Biochemist: The target is an ABM domain-containing protein from Bacteroidota, possibly just one domain of it: MSFLSTIRLHASVSIKPENWDKFQQMVSKVKNIVASEEPGNVLTHETYYHENSFDCLIVEAYANENAFLEHLKKIQPLMNQYTINWNVNRMELCGLLSAETVSILKESVKEGEFIFYDKIF

The starting binder is a nanobody: QVQLQESGGGLVQPGGSLRLSCAASGRVSSSRSHSWFRQAPGKEREFVAVAFSFLGANFYADSVQGRFTVSRDDAKNTVYLQMNSLKPEDTAVYYCAISGFLAGFINSAYWGQGTQVTVSS

Backbone model:
């Protein structure tokens, strides 16, 4: 297996308290969607919370750009159903990605930080 | 910054049709999603439709599937919502939004000021 194409995404988000239960439901349903995806496409998809807070870290990794885009297509109906007010504080995107994909993700972060890291070698 | 202006709302009888327009001023990347939301009195704002140029696909809420159609005119920087077979429950203020890739990122969206649609006999 080549890891030269691996895509990684880290997102720090703040969830409003009134949306916490809905957010947890969404996270659970995303896990089910990930389980249905092509084996080997999604390498990591985990959501962590800071103790006694509504701050979360979402950690994702995908085999390549196509695997990432296929994941986004699969979660689109769920994301439309769960219109959650998020504050994306910081998004870090790593790997070999087209400029179009990077631009799309950058535009998803209105007031927070967005950082794209190209791969060395 | 992007400013959005909806137009085309009004009063229509059940079974009728309306076409809403959302004109954007300022720079809008063709990679951004264009979406429609609506809010009826006393209810939370809900998703209606989204047009993705990047994915080449449109998605609709179950309540409007088959009756509403979203389309884009990139040359005019305008998104349309064709609403057919209108029902009283479609009565709401309709908002257009431009956001990153996923419509569910409401906090990262630019919003229009809304246009009223009223369906009554």
């Amino acid at each position: 297996m080549s890891f030269l194409s691996t895509i990684r995404l880290h997102a720090s988000v703040s969830i409003k308290p009134e949306n916490w239960d809905k957010f947890q439901q969404m996270v659970s349903k995303v896990k089910n969607i990930v389980a249905s995806e092509e084996p080997g496409n999604v390498l990591t998809h985990e959501t962590y919370y800071h103790e006694n807070s509504f701050d979360c870290l979402i950690v994702e990794a995908y085999a390549n750009e196509n695997a990432f885009l296929e994941h986004l297509k699969k979660i689109q109906p769920l994301m439309n159903q769960y219109t959650i007010n998020w504050n994306v504080n910081r998004m870090e995107l790593c790997g070999l990605l087209s400029a179009e994909t990077v631009s799309i993700l950058k535009e998803s972060v209105k007031e927070g930080e967005f950082i794209f890291y190209d791969k060395i070698f | 910054q992007v400013q959005l202006q909806e137009s085309g709302g009004g009063l229509v009888q059940p079974g009728g049709s309306l076409r809403l327009s959302c004109a954007a001023s300022g720079r809008v990347s063709s990679s951004r999603s264009h979406s429609w939301f609506r809010q009826a009195p006393g209810k939370e704002r809900e998703f209606v439709a989204v047009a993705f140029s990047f994915l080449g696909a449109n998605f609709y809420a179950d309540s409007v599937q088959g009756r509403f159609t979203v389309s884009r005119d990139d040359a005019k920087n305008t998104v349309y919502l064709q609403m057919n077979s209108l029902k009283p429950e479609d009565t709401a203020v309709y908002y257009c939004a431009i956001s990153g890739f996923l419509a569910g990122f409401i906090n990262s969206a630019y919003w229009g000021q809304g246009t009223q649609v009223t369906v009554s006999s």

How does it sit?

Structural biologist: It has no reliably predicted pose. All structures and binding effects here are calculated, not measured. Residues are numbered sequentially along each chain, without an antibody scheme.

Biochemist: What do the binder mutations Phe52Val in CDR2 and Phe105Ile in CDR3 do?

Structural biologist: Without a pose, neither phenylalanine has known partners. The pair gives a predicted gain and becomes the reference, the design to beat. Val52 rests against target Gln76, while Ile105 finds no steady partner. Shedding bulk may let the loops settle, though neither mutation can be credited alone.

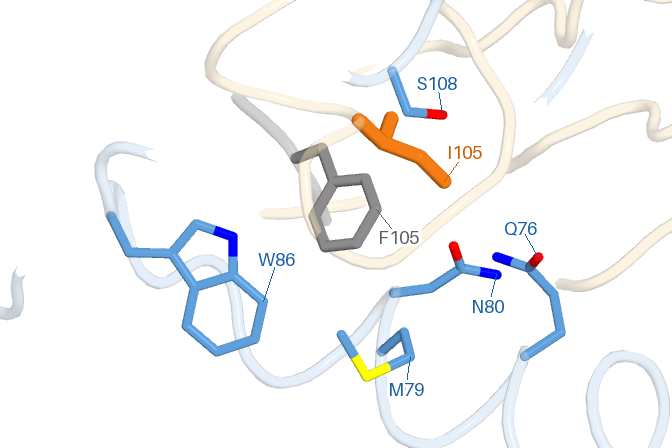
Phe105Ile near target Gln76, Met79 and Trp86, with the old side chain gray, the new orange and target residues blue. The close-ups each come from a single predicted structure, whose polar contacts are dashed; only those that persist from model to model count as bonds in the text.

Biochemist: And Arg32Val in CDR1 with Ser108Asp in CDR3?

Structural biologist: Arg32 forms a salt bridge with target Glu107, and binder Ser108 grazes the target's Glu107, Ser108 and Lys110. Predicted affinity is essentially unchanged, so the reference stays. Val32 loses contact, but Asp108 pairs with target Lys110 and binder Ser31 hydrogen-bonds to Glu107. The new interactions may simply offset the old.

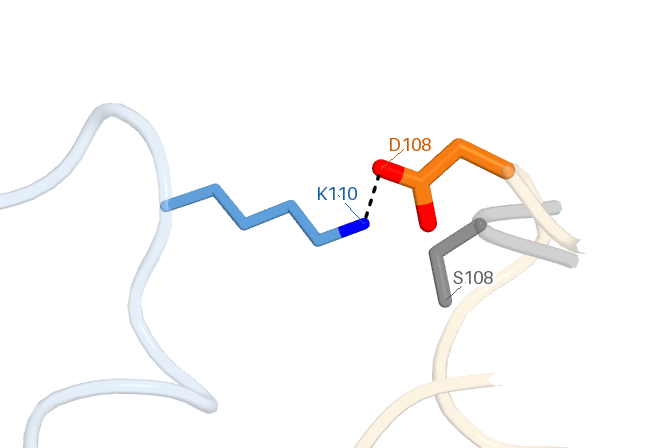
Ser108Asp beside target Lys110, with the old binder overlaid on the new pose.

Biochemist: What about Gly100Asn and Ile105Gln, both in CDR3?

Structural biologist: Gly100 brushes target Ile104 and Glu107, and Ile105 has no stable contact. This candidate is computed to be favorable and becomes the reference. Gln105 lies against target Trp86, and Asn100 skims target Glu107 and Ser108. Binder Ser31 hydrogen-bonds to Glu107, while binder Arg32 loses that partner and sits near the like-charged target Lys110. Binder Asn107 loses a hydrogen bond to Trp86's backbone. The benefit may come from the rearrangement as a whole.

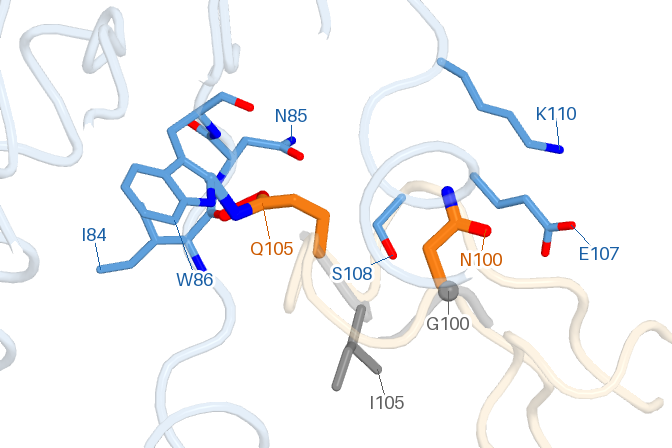
Ile105Gln and Gly100Asn near target Trp86, Glu107 and Ser108, with the old binder overlaid on the new pose.

Biochemist: How does Gly104Leu in CDR3 fare?

Structural biologist: The glycine only grazes target Met79. Predicted affinity is higher with leucine, which joins the reference. It packs against Met79 and target Trp86, probably covering nonpolar surface that glycine cannot reach. That seems to outweigh a lost hydrogen bond between binder Asn107 and target Asn85.

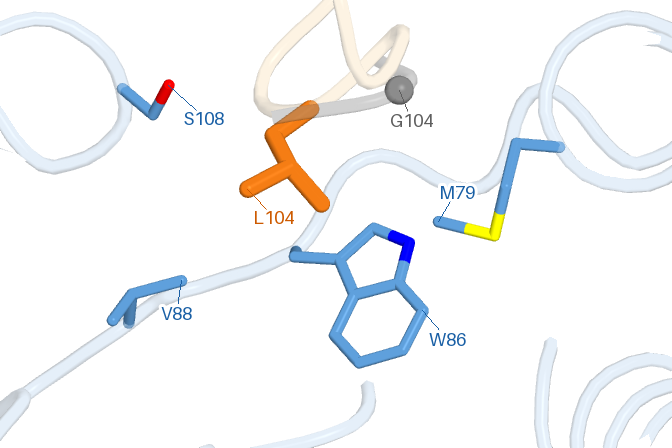
Gly104Leu beside target Met79 and Trp86.

Biochemist: And Phe101Tyr with Ala103Pro in the same loop?

Structural biologist: Phe101 packs against target Leu72 and Ile104, its backbone hydrogen-bonding to target Gln76, and Ala103 brushes target Met79. The result is a large predicted loss, so we keep the reference. Tyr101 retains the packing and bonds to Gln76, and Pro103 presses on Met79, but binder Leu55 leaves Gln76. Despite added hydrogen bonds elsewhere, a hydroxyl may fit poorly in this nonpolar spot, or proline may strain the loop.

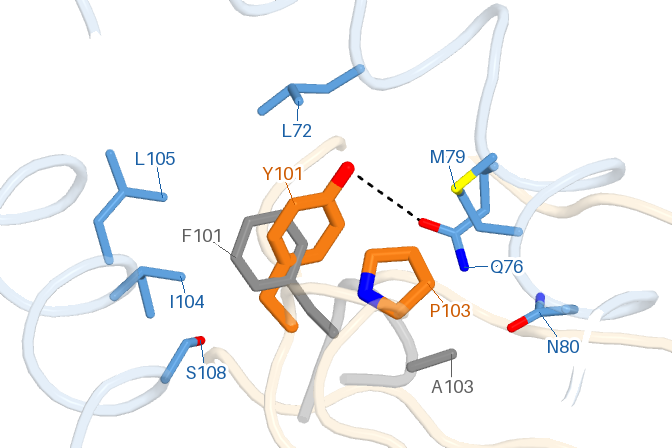
Phe101Tyr and Ala103Pro near target Leu72, Gln76, Met79 and Ile104.

Biochemist: What happens with Leu55Ile in CDR2?

Structural biologist: Leu55 lies along a target helix, against Leu72, Lys73 and Gln76. The mutation is predicted to be very harmful and is dropped. Ile55 keeps only Lys73, although binder Phe101 now packs against Gln76. Isoleucine branches closer to the backbone, so shape probably matters here beyond hydrophobicity.

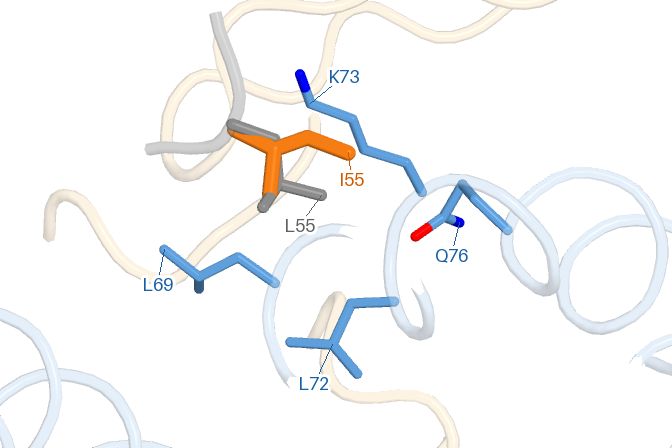
Leu55Ile beside target Leu72, Lys73 and Gln76.

Biochemist: And Ser31Ile in CDR1 with Leu55Thr?

Structural biologist: Ser31 touches target Ile104 and hydrogen-bonds to target Glu107, while Leu55 holds that helix. Predicted affinity is far lower, and the reference stands. No reliable pose remains to interpret. Threonine shares isoleucine's early branching and may fit badly for the same reason, but Ile31 could also contribute.

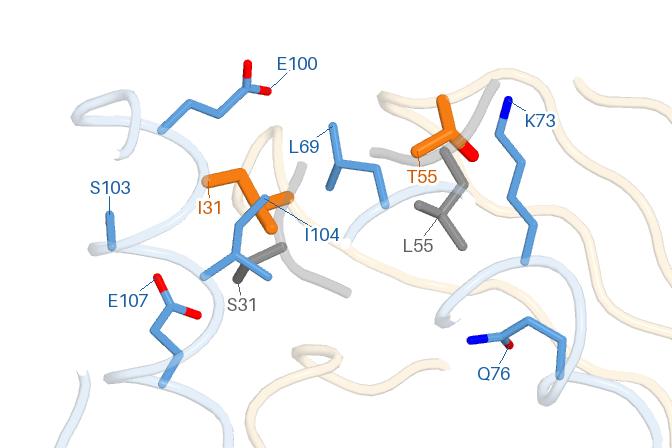
Leu55Thr and Ser31Ile near target Lys73, Gln76, Ile104 and Glu107, with the candidate overlaid on the earlier pose.

Biochemist: What do Ser30Arg and Arg32Glu do in CDR1?

Structural biologist: Ser30 skims target Ile104, and Arg32 sits near the positive target Lys110. Together the mutations are predicted to be helpful, giving a new reference. Arg30 forms a salt bridge with target Glu100, Glu32 has no steady partner, and binder framework residue Phe47 gains contact with target Gln81. Better charge matching is plausible, through added attraction, removed repulsion or both.

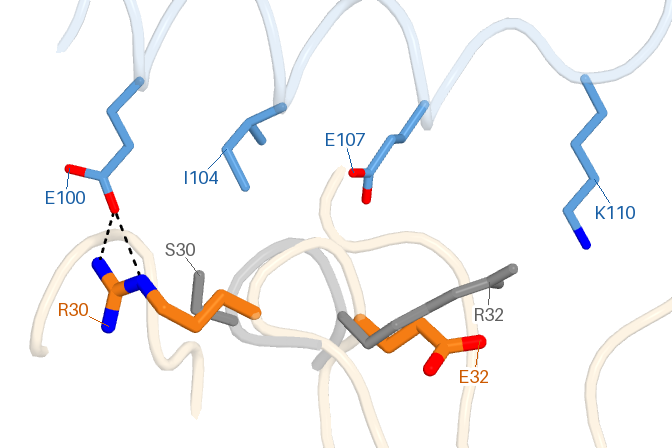
Ser30Arg and Arg32Glu near target Glu100 and Lys110.

Biochemist: How about Phe59Val in CDR2 with Ile106Gly in CDR3?

Structural biologist: Phe59 covers target Lys73, Gln76 and Pro77, and Ile106 rests on target Thr83. There is a predicted loss, so neither is kept. Val59 misses Lys73, and Gly106 merely brushes target Asn85. New contacts from binder Arg45 and Ala57 apparently cannot repay the lost packing.

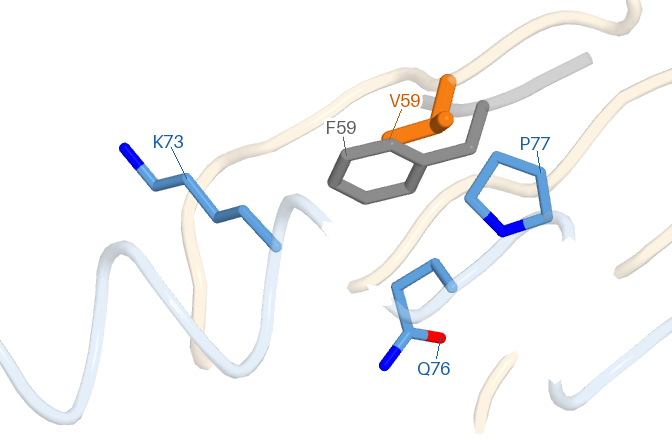
Phe59Val beside target Lys73, Gln76 and Pro77.

Biochemist: And Ala57Leu in CDR2 with Asn107Gln in CDR3?

Structural biologist: Ala57 has no steady partner, and Asn107 grazes target Asn85. The pair is computed to be strongly unfavorable and is set aside. Leu57 reaches target Lys73, while Gln107 holds nothing steadily. Binder Phe47 loses target Pro77 and Gln81, and binder Leu55 loses target Gln76, suggesting that longer side chains shift established packing.

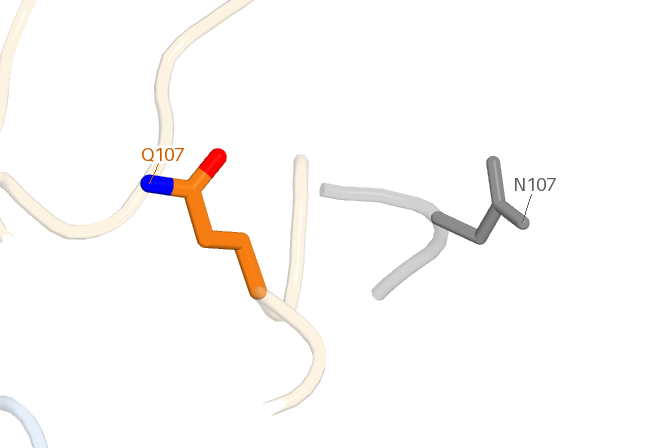
Asn107Gln, with the old binder overlaid on the new pose and no target residue close enough to draw.

Biochemist: What does Asn100Gln do?

Structural biologist: Asn100 nestles against target Ser108 and hydrogen-bonds to its backbone. Predicted affinity is lower, so asparagine stays. Gln100 lies against target Lys110 instead. Its amide is the same, but an extra methylene probably carries it past the backbone partner.

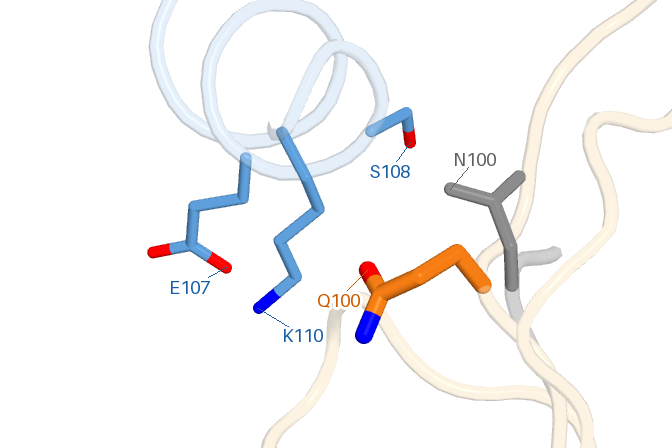
Asn100Gln near target Ser108 and Lys110.

Biochemist: And Ala57Leu by itself?

Structural biologist: Ala57 still lacks a stable contact. Leucine is predicted to be harmful, though less so than the earlier pair, and is not adopted. It reaches target Lys73, and binder Glu32 pairs with target Lys110, but binder Leu55 loses target Leu72. Both candidates with Leu57 disturb Leu55, which suggests crowding.

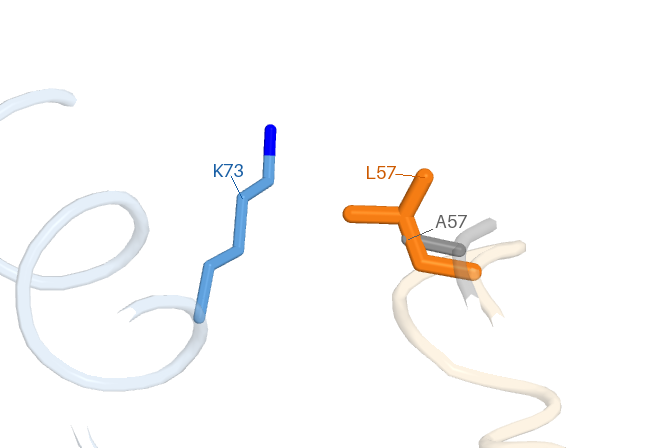
Ala57Leu beside target Lys73.

Biochemist: What about Leu102Gly with Gln105Ile in CDR3?

Structural biologist: Leu102 packs against target Ser108, and Gln105 now just skims target Ile84, Asn85 and Trp86. This brings a large predicted loss, leaving the reference in place. Ile105 meets target Trp86 and Val88, but Gly102 only brushes target Gln76 and Met79, and binder Asn100 stops packing on Ser108. Glycine may loosen the loop, although the two effects cannot be separated.

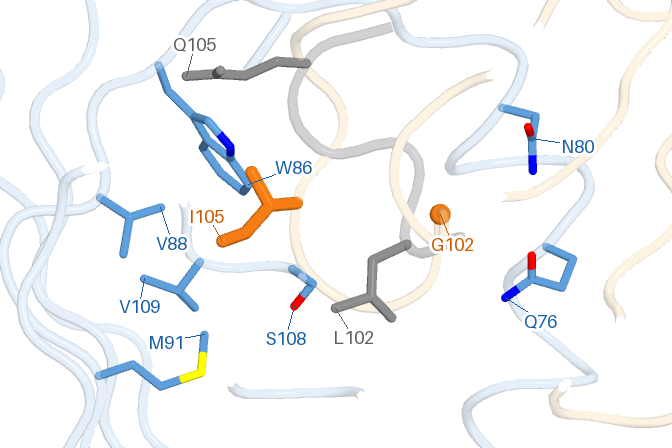
Gln105Ile and Leu102Gly near target Trp86, Val88 and Ser108, with the old binder overlaid on the new pose.

Biochemist: And Ser31Ala with Ala109Arg in CDR3?

Structural biologist: Ser31 touches target Ile104 and hydrogen-bonds to target Glu107, while Ala109 has no steady partner. The pair is predicted to be harmless but no better, so the reference remains. Ala31 keeps the packing without the bond, and Arg109 grazes target Met79, Asn80 and Thr83. Binder Phe47 loses target Gln81 and binder Ile106 loses Thr83, so the contacts don't explain the tie.

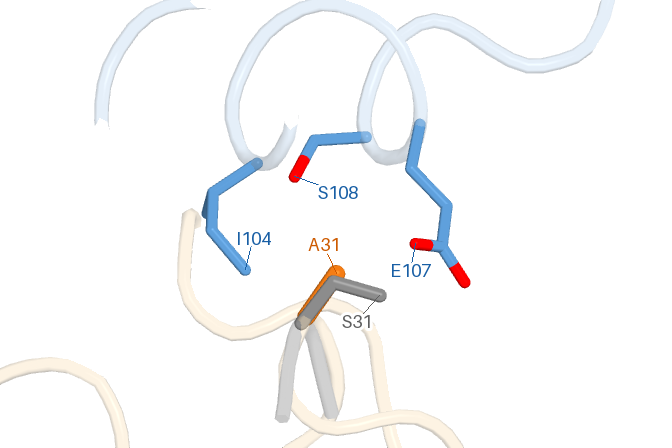
Ser31Ala beside target Ile104 and Glu107.

Biochemist: How do Phe59Tyr and Phe101Leu fare?

Structural biologist: Phe59 covers target Lys73, Gln76 and Pro77, and Phe101 packs against target Leu72 and Ile104. Predicted affinity is much lower, and both are discarded. Tyr59 keeps those partners, whereas Leu101 retains only the backbone hydrogen bond to Gln76. Losing the ring at 101 is the likelier cause, though Tyr59 isn't cleared.

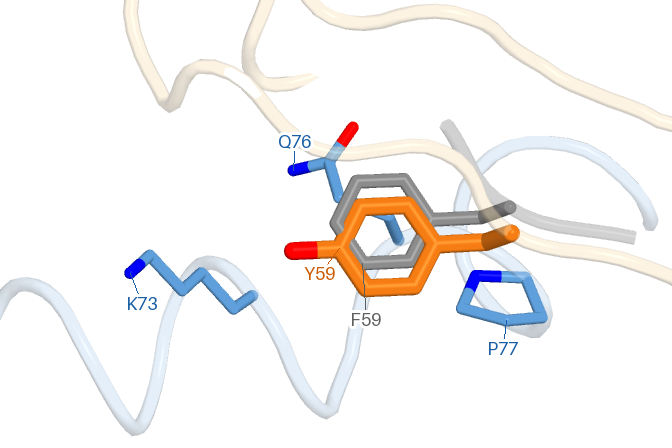
Phe59Tyr beside target Lys73, Gln76 and Pro77.

Biochemist: And Ser31Ala with Asn107Gln?

Structural biologist: Ser31 bonds to target Glu107, and Asn107 brushes target Asn85. This candidate is computed to be about neutral, so the reference holds. Ala31 keeps serine's packing and Gln107 settles against Asn85. Binder Phe101 gains target Leu105, while binder Phe47 loses target Gln81, perhaps an even exchange.

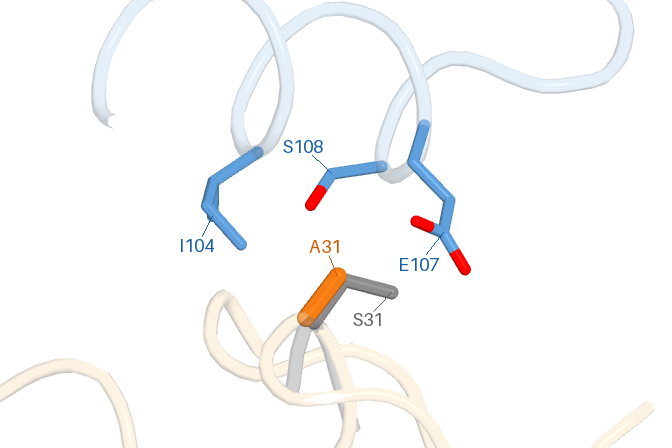
Ser31Ala near target Ile104, Glu107 and Ser108.

Biochemist: What does Ser31Ala do alone?

Structural biologist: Serine offers packing on target Ile104 and Glu107 plus its hydrogen bond. Predicted affinity barely moves, and serine stays. Alanine preserves the packing, and binder Phe101 again reaches target Leu105. The hydroxyl appears dispensable when a small side chain remains.

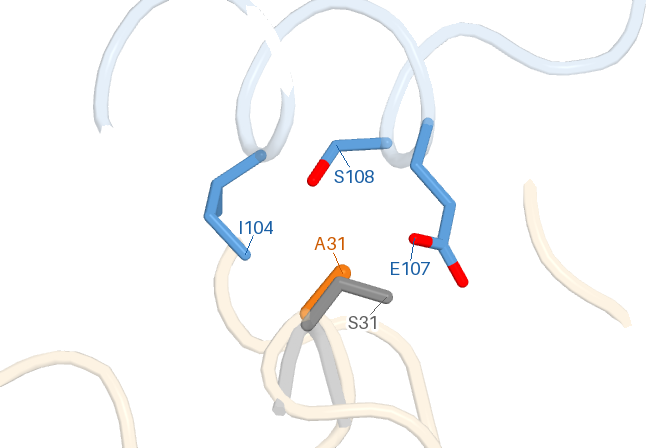
Ser31Ala against target Ile104 and Glu107.

Biochemist: Which design comes out best overall?

Structural biologist: The reference carrying Ser30Arg, Arg32Glu, Phe52Val, Gly100Asn, Gly104Leu and Phe105Gln. It shows a large predicted gain over the start and a confidently modelled interface.

Its sequence is: QVQLQESGGGLVQPGGSLRLSCAASGRVSRSESHSWFRQAPGKEREFVAVAVSFLGANFYADSVQGRFTVSRDDAKNTVYLQMNSLKPEDTAVYYCAISNFLALQINSAYWGQGTQVTVSS

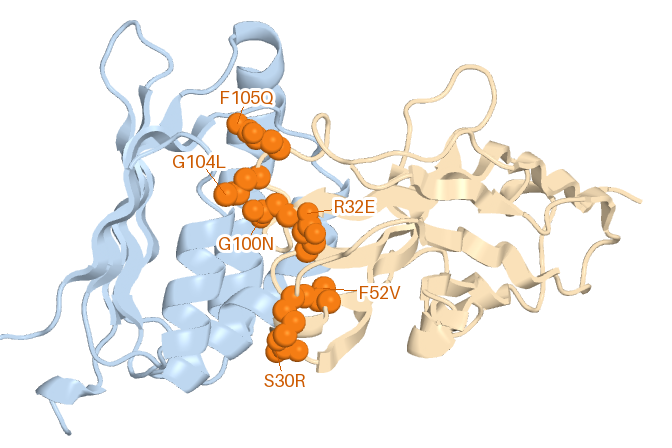
The whole final complex, with the target pale blue, the binder pale orange and side chains that differ from the start as orange spheres.

Biochemist: So what does this target want from a binder?

Structural biologist: The predictions favor closely fitted nonpolar packing along its helices. The clearest cases are binder Leu55 against target Leu72, Lys73 and Gln76, and binder Leu104 against target Trp86. Binder Phe101 appears to need its ring against target Leu72 and Ile104. The binder's Phe47, Val52, Phe54, Phe59, Leu102, Ala103 and Ile106 complete the surface, though their individual worth is unsettled.

Among polar contacts, they favor a short amide at binder position 100 for the backbone of target Ser108 and, as a pair, binder Arg30 facing target Glu100 with Glu32 replacing a positive charge near target Lys110. Binder position 31 accepts serine or alanine.

They argue against early branching at binder position 55, bulk at 57 and a longer amide at 100. Judging from paired mutations, they also discourage replacing Phe101 or trimming Phe59, Leu102 or Ile106. A new contact is worth little if it displaces packing that already fits.